The target was a CCHC-type domain-containing protein from the Fusarium incarnatum-equiseti species complex.

Target sequence: MPYQPNPNFEPQPREDEVDYPVWGPPNRFARRRSPVQCRNCTRLGHTIAKCMIPRNDGYVHGCALCNTWSHQTDDCRGLDKMHKDDILDLFISNRANMPPLMATKCWYVSLYVYKYFKGPTIETGYPWTPEFGISVLNTPDLRIWATDAMELGIFWMRPVDPRMNSWEKVQQTFGGPPPDFQELLECPCSSCEEDLRELEKIIQEPRYTID

Starting minibinder sequence: SLTEEESKQVLRDIIEFLENLYDNGEDISDDDFENILDIMEKIHKQYNTPEVQKLQLKIARLLVKILRMHQ

The two are predicted to dock like this:
Amino acid sequence: MPYQPNPNFEPQPREDEVDYPVWGPPNRFARRRSPVQCRNCTRLGHTIAKCMIPRNDGYVHGCALCNTWSHQTDDCRGLDKMHKDDILDLFISNRANMPPLMATKCWYVSLYVYKYFKGPTIETGYPWTPEFGISVLNTPDLRIWATDAMELGIFWMRPVDPRMNSWEKVQQTFGGPPPDFQELLECPCSSCEEDLRELEKIIQEPRYTID
Amino acid sequence: SLTEEESKQVLRDIIEFLENLYDNGEDISDDDFENILDIMEKIHKQYNTPEVQKLQLKIARLLVKILRMHQ
Repeated sequence: MPYQPNPNFEPQPREDEVDYPVWGPPNRFARRRSPVQCRNCTRLGHTIAKCMIPRNDGYVHGCALCNTWSHQTDDCRGLDKMHKDDILDLFISNRANMPPLMATKCWYVSLYVYKYFKGPTIETGYPWTPEFGISVLNTPDLRIWATDAMELGIFWMRPVDPRMNSWEKVQQTFGGPPPDFQELLECPCSSCEEDLRELEKIIQEPRYTID
Repeated sequence: SLTEEESKQVLRDIIEFLENLYDNGEDISDDDFENILDIMEKIHKQYNTPEVQKLQLKIARLLVKILRMHQ
């Protein structure tokens, strides 16, 4: 079974979405032009999608698409209409040097398998480990640094988790090739071979249909 | 383009400007705020050393303090 940063957590059952994020193109004055309230940390000026304040488990909770506490991001019906590449970005690149979004599925496994079939990819960055997020909460200078970067909308100025600052470091942190995927690759049976072909088909699906 | 020492001096000049605003209880204009963020990003792309980062963090701290004072 592949490692997941928080394997014992299960999301609360979904409720109806009641809030939509005020989300547009990046704006350096977003705090002054968007009085939106983050439903993870309750501060004004950002949504869950941009929240730098993890819970005590090191994760940001709630839905990053809807800015609501009623469900987690990986339980959001909005994912049903998204291409898999965009879903990966939601959990990885859009969380670059930020606390990870709470999820029951491990994004590392998904990215590893994606790179196996699609070849090398370049991410803009990776989320923190939940342990780093907890250390930031407990270190006043780091907490101030992360929250100042968040309040100013300065994405390039975030604290960097040294365990997550390259694909090589990410692999070391997660323990290398996912064991279940390695077993699937190594098994000669027709069922496992069929599962591999189906997985490749899913990953190779085009981002959109050309008219 | 600026050397690292020239870039640090630009950041120090920004710090002095912001300290004066803060000490006088004055708000920062939207143009100055955007210009400062733009300068910070350009310098970061060229120099990301510990000394530059320390100055950048001080600017960020001052900007947040000024914005919070005038919310």

All structures and binding outcomes here were computed, and none was measured experimentally.

The first variant carried Arg61→Lys in the binder's third helix, where the arginine lay against target Ile144 and formed a salt bridge with target Asp148. Our model estimated that this substitution greatly diminished binding relative to the starting design. The variant could not be placed on the target with confidence, so its contacts were unknown. Lysine keeps the positive charge, which suggested that the site also depended on arginine's longer reach or its broad, hydrogen-bonding guanidinium group.

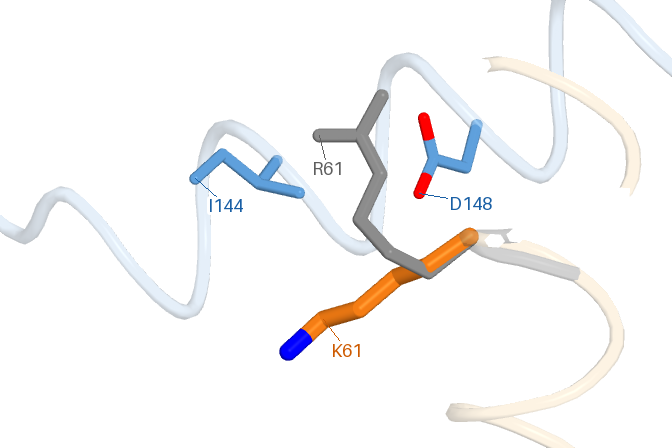
Binder Arg61→Lys beside target Ile144 and Asp148, with the old side chain in gray, the new one in orange and target residues in blue. In every panel, a dashed line is a polar contact in that particular model; the description keeps to bonds found in a majority of the models.

Arg61→Thr replaced the same partner of target Ile144 and Asp148 with a short, neutral residue. The short version: likely far worse binding. Again no reliable bound arrangement emerged. Threonine offers neither the charge nor the length of arginine, so the result fitted the same explanation, and Arg61 stayed.

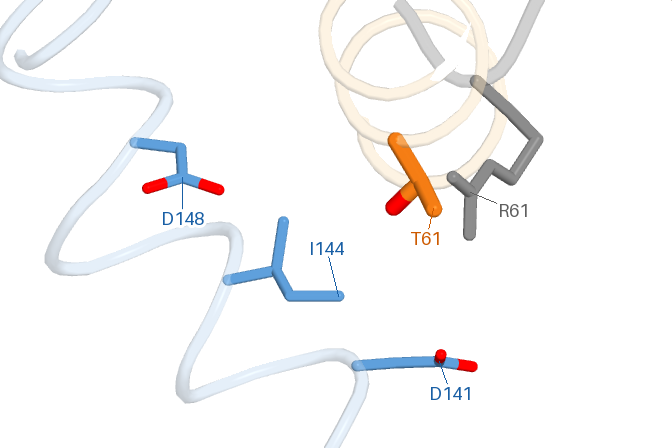
Binder Arg61→Thr with target Asp141, Ile144 and Asp148.

In the binder's second helix, Phe33→Val changed a residue that rested against target Arg28 and Leu152. This variant was flagged as probably much looser than the parent sequence, still the starting design. Val33 touched target Phe29 instead, and the binder shifted. New contacts formed with target Arg28 and Arg32, but binder Arg61 lost both its partners and binder Gln53 left target Trp145. The large ring may have held the binder at an angle that let its third helix engage.

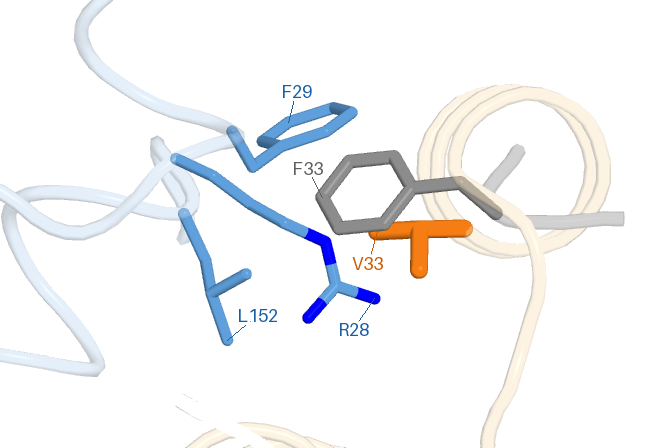
Binder Phe33→Val with target Arg28, Phe29 and Leu152.

Gln71→Glu altered the binder's C-terminal residue, which had no lasting contact with the target. The resulting complex was predicted to be tighter than with the parent sequence. Glu71 formed a salt bridge with target Arg33. Elsewhere, target Arg31 gained salt bridges with binder Asp27 and Asp30 and a backbone hydrogen bond with binder Ile28. An added negative charge plausibly suited this arginine-rich target loop and helped it settle against the binder. This variant became the parent sequence.

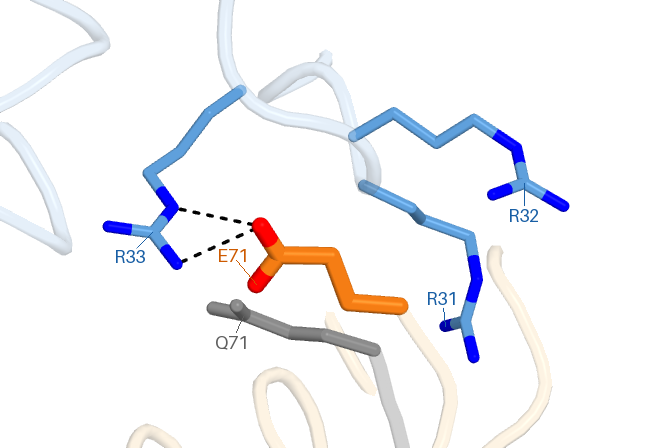
Binder Gln71→Glu with target Arg31, Arg32 and Arg33.

Gln56→Ile and Ala60→Ser came together in the binder's third helix, where Gln56 had touched target Trp156 and Ala60 had touched target Met157. Predicted binding by this variant surpassed that of the parent sequence. Ile56 lay against target Trp145, while Ser60 kept the methionine contact and hydrogen-bonded to target Asp148. Binder Leu57 also reached target Asp141 and Ile144, and binder Arg61 added a backbone hydrogen bond with target Asp148. A hydrophobic side chain beside an indole ring and a small hydroxyl beside a carboxylate both made chemical sense, though their contributions could not be separated. Both joined Glu71 in the parent sequence.

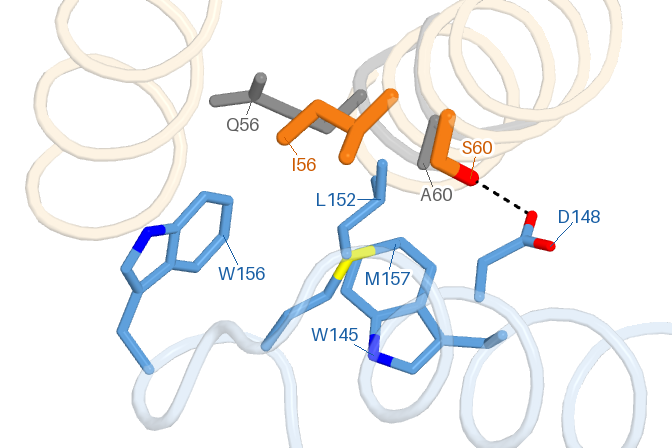
Binder Gln56→Ile and Ala60→Ser with target Trp145, Asp148, Leu152, Trp156 and Met157.

Glu34→Gln removed a charge from the binder's second helix, where the glutamate touched target Pro26 and formed a salt bridge with target Arg28. Our model estimated that the substitution left binding about the same. Gln34 made no persistent target contact, so the lost bridge had apparently contributed little. Surface ion pairs often gain only about as much from pairing as they pay to shed water. The parent sequence was kept.

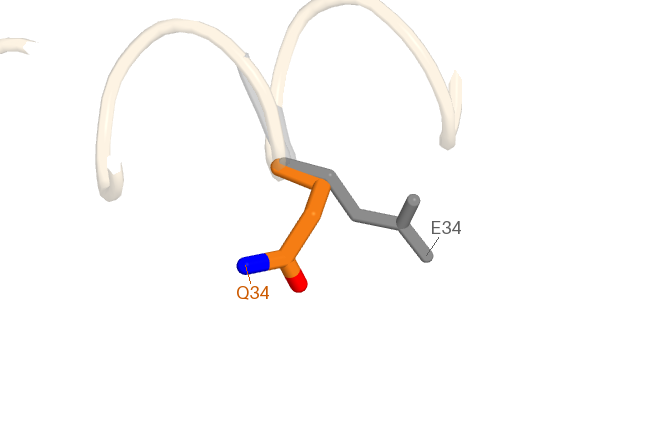
Binder Glu34→Gln, with no target residue near enough to be drawn.

Asp31→Ser and Glu34→Ile removed two acids from that binder helix. Asp31 had no regular partner on the target, whereas Glu34 met target Pro26 and Arg28. In brief, binding was likely unchanged. Neither new residue held a target contact, which supported the inference that these acids were dispensable, and neither substitution was adopted.

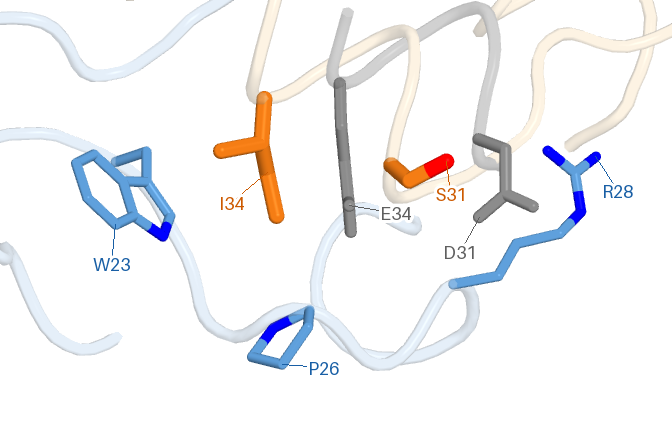
Binder Asp31→Ser and Glu34→Ile with target Trp23, Pro26 and Arg28.

Glu41→Ala and Ile56→Ala trimmed two binder side chains, the former resting on target Trp156 from the second helix and the latter on target Trp145 from the third. The pair was flagged as probably looser than the parent sequence. Ala41 still touched target Trp156, but Ala56 met target Met157 in place of Trp145, and binder Ser60 lost its contact with that methionine. Reduced coverage of the tryptophans was a plausible cause, although neither substitution was tried alone. Both were discarded.

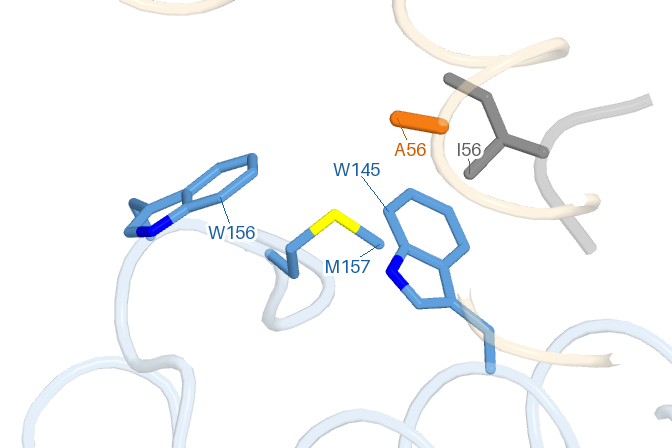
Binder Ile56→Ala with target Trp145, Trp156 and Met157.

Another variant combined Asp30→Asn and Leu37→Phe in the binder's second helix. Asp30 had leaned on target Arg28 and paired with the charge of target Arg31, while Leu37 had sat against target Ile154. This complex was likely far looser than with the parent sequence. Asn30 made a hydrogen bond in place of the salt bridge, and Phe37 spread across target Pro26, Leu152 and Ile154. However, the binder moved, separating its Ile56 from target Trp145 and its Leu57 from target Asp141 and Ile144. The added bulk, the missing charge or both may have unseated the third helix, outweighing any local gain around the new ring.

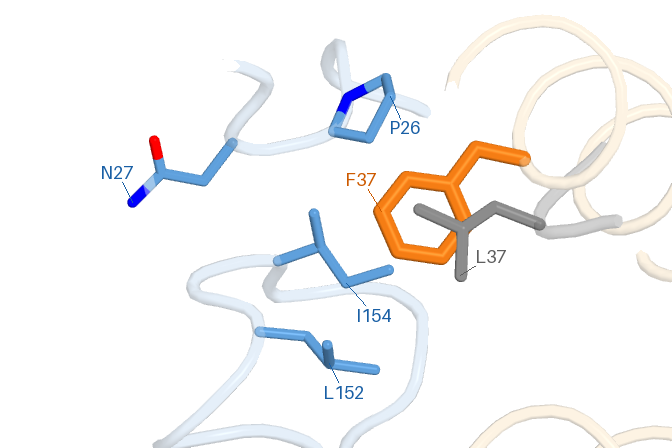
Binder Leu37→Phe with target Pro26, Asn27, Leu152 and Ile154.

Ile56→Met and Arg61→His changed the binder's third helix, where Ile56 contacted target Trp145 and Arg61 engaged target Ile144 and Asp148. Computed binding by this variant trailed far behind that of the parent sequence. His61 still touched both partners and hydrogen-bonded to the aspartate, but the salt bridge was gone. In the repositioned binder, Met56 met target Trp156 and Phe33 reached target Arg31, while Leu57 lost contacts and Ser60 lost its hydrogen bond. Histidine is shorter than arginine and mostly neutral, so the result agreed with the earlier substitutions at position 61, though Met56 may have shared the blame.

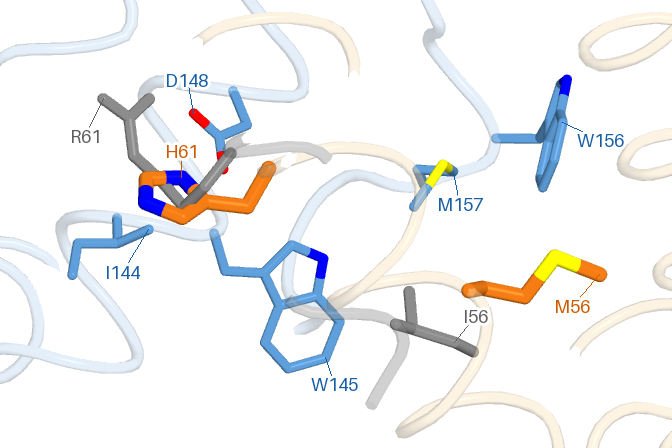
Binder Ile56→Met and Arg61→His with target Ile144, Trp145, Asp148, Trp156 and Met157.

Near the binder's C-terminus, Leu67→Tyr was paired with Glu71→Ala. Leu67 had rested on target Arg31, and Glu71 had formed the salt bridge with target Arg33. Our model estimated that the pair diminished binding. Tyr67 stayed against target Arg31, but Ala71 only grazed target Arg32. The binder shifted, its Asp27, Ile28 and Asp30 lost their polar links to target Arg31, and its Arg68 approached the similarly charged target Arg43. This largely reversed the contacts gained with Glu71, making loss of the acid a reasonable explanation, although an effect of the tyrosine could not be excluded.

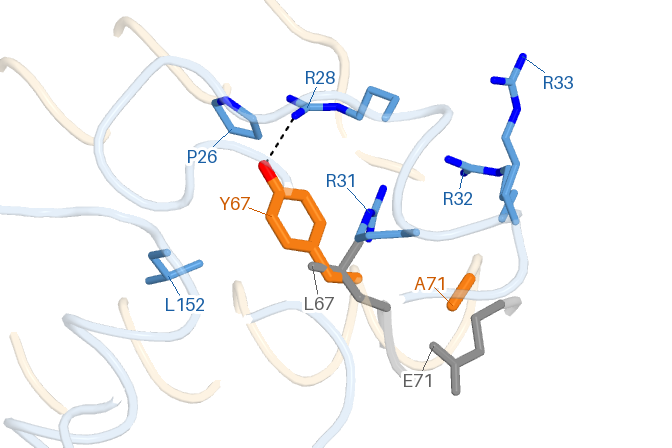
Binder Leu67→Tyr and Glu71→Ala with target residues including Arg28, Arg31, Arg32 and Arg33.

Ile28→Tyr lay in the loop before the binder's second helix, where isoleucine shared a backbone hydrogen bond with target Arg31. Put briefly, there was likely no change in binding. Tyr28 preserved that bond and also lay against the arginine, with a shift in the binder's placement. A main-chain interaction can survive a change of side chain, which may have explained the tolerance. The extra contact brought no evident benefit, and Ile28 was retained.

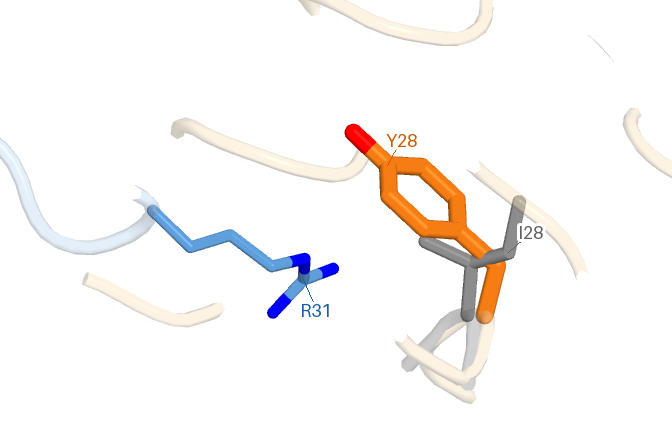
Binder Ile28→Tyr with target Arg31.

Ser60→Pro replaced the serine in the binder's third helix that hydrogen-bonded to target Asp148 and touched target Met157. This variant was flagged as probably much looser than the parent sequence. Pro60 kept only the methionine contact, and the binder moved so that its Ile56 left target Trp145 and its Leu57 left target Asp141 and Ile144. Proline lacks both the hydroxyl and the backbone amide hydrogen that a helix uses. Since alanine had been accommodated here without a hydroxyl, helix distortion probably added to the cost.

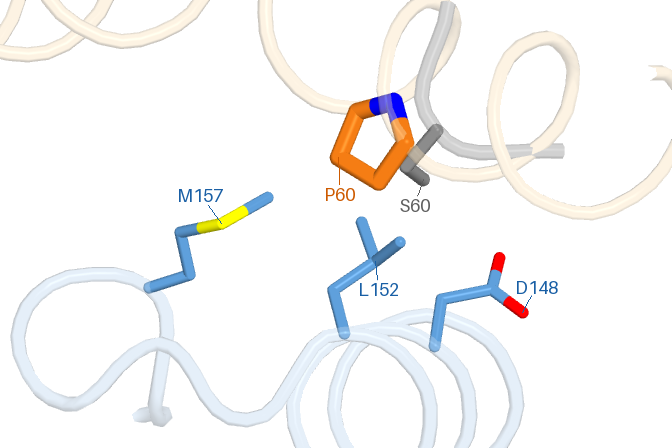
Binder Ser60→Pro with target Asp148, Leu152 and Met157.

Asp31→Glu lengthened an acid in the binder's second helix that had no consistent target contact. The modelled complex was about as tight as with the parent sequence. Glu31 found no partner either, as might be expected for a conservative change outside the interface, and it was not carried forward.

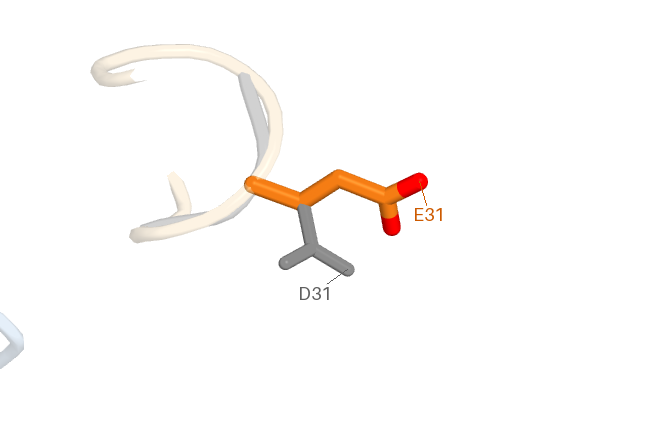
Binder Asp31→Glu, with no target residue within drawing distance.

Glu34→Asn put a short amide in place of the binder acid that met target Pro26 and Arg28. Predicted binding by this variant resembled that of the parent sequence, which was kept. Asn34 merely brushed target Phe29. As with glutamine and isoleucine at this position, giving up the salt bridge appeared to cost little.

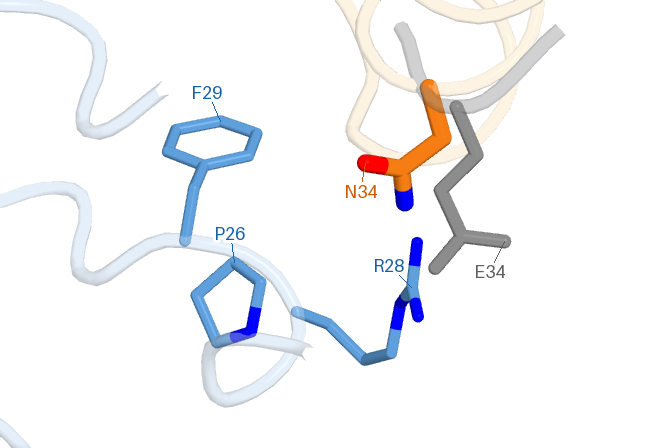
Binder Glu34→Asn with target Pro26, Arg28 and Phe29.

Glu41→Gln neutralized a side chain in the binder's second helix that lay against target Trp156. Our model estimated that binding was essentially unchanged. Gln41 maintained the contact, suggesting that it relied on the side chain's surface more than its charge. The parent sequence again stayed as it was.

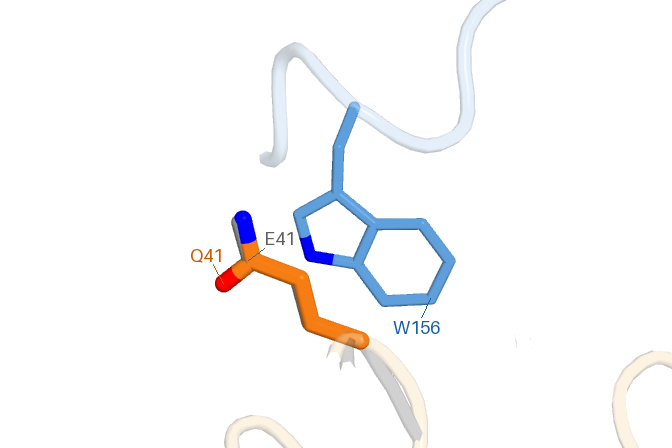
Binder Glu41→Gln with target Trp156.

The best design overall carried Gln56→Ile, Ala60→Ser and Gln71→Glu. It was predicted to bind better than the starting design, and its interface was modelled with confidence.

Final sequence: SLTEEESKQVLRDIIEFLENLYDNGEDISDDDFENILDIMEKIHKQYNTPEVQKLILKISRLLVKILRMHE

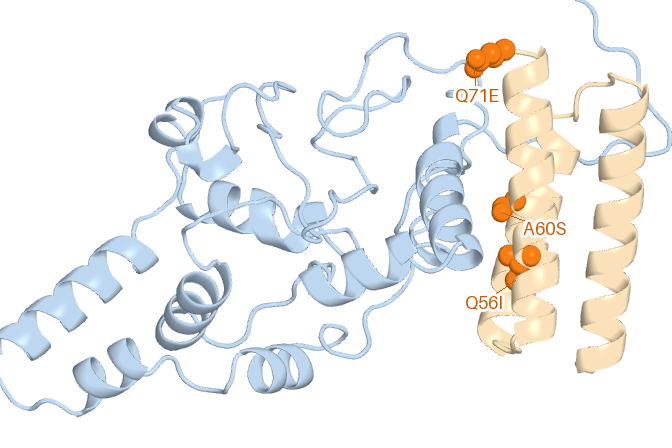
The whole final complex, with the target in pale blue, the binder in pale orange and the side chains from Gln56→Ile, Ala60→Ser and Gln71→Glu as orange spheres.

The predictions favored a binder that engaged two regions of this target together. One was the largely hydrophobic surface around target Asp148. There, binder position 61 called for arginine to pair with the aspartate. A hydrophobic Ile56 and a small, hydrogen-bonding Ser60 on the binder were favored as a pair, and the large ring of binder Phe33 was preferred to valine beside target Leu152. Binder Leu37, Met40, His44, Leu57, Leu63 and Val64 completed the packing, though none was varied alone.

The other region was the target's loop from Arg31 to Arg33, where the predictions favored negative charge. Binder Glu71 was the clearest case, accompanied by salt bridges from binder Asp27 and Asp30. Binder positions 28, 31 and 34 tolerated the substitutions tried, and position 41 did not need its charge.

On the binder, the predictions argued against replacing Arg61, even with lysine, shrinking Phe33 or putting proline at position 60. They also disfavored the combinations that trimmed positions 41 and 56 to alanine, enlarged Leu37 while neutralizing Asp30, or enlarged Leu67 while removing Glu71. The favored design kept its third helix seated against target Ile144, Trp145 and Asp148 while presenting acids to the arginine loop.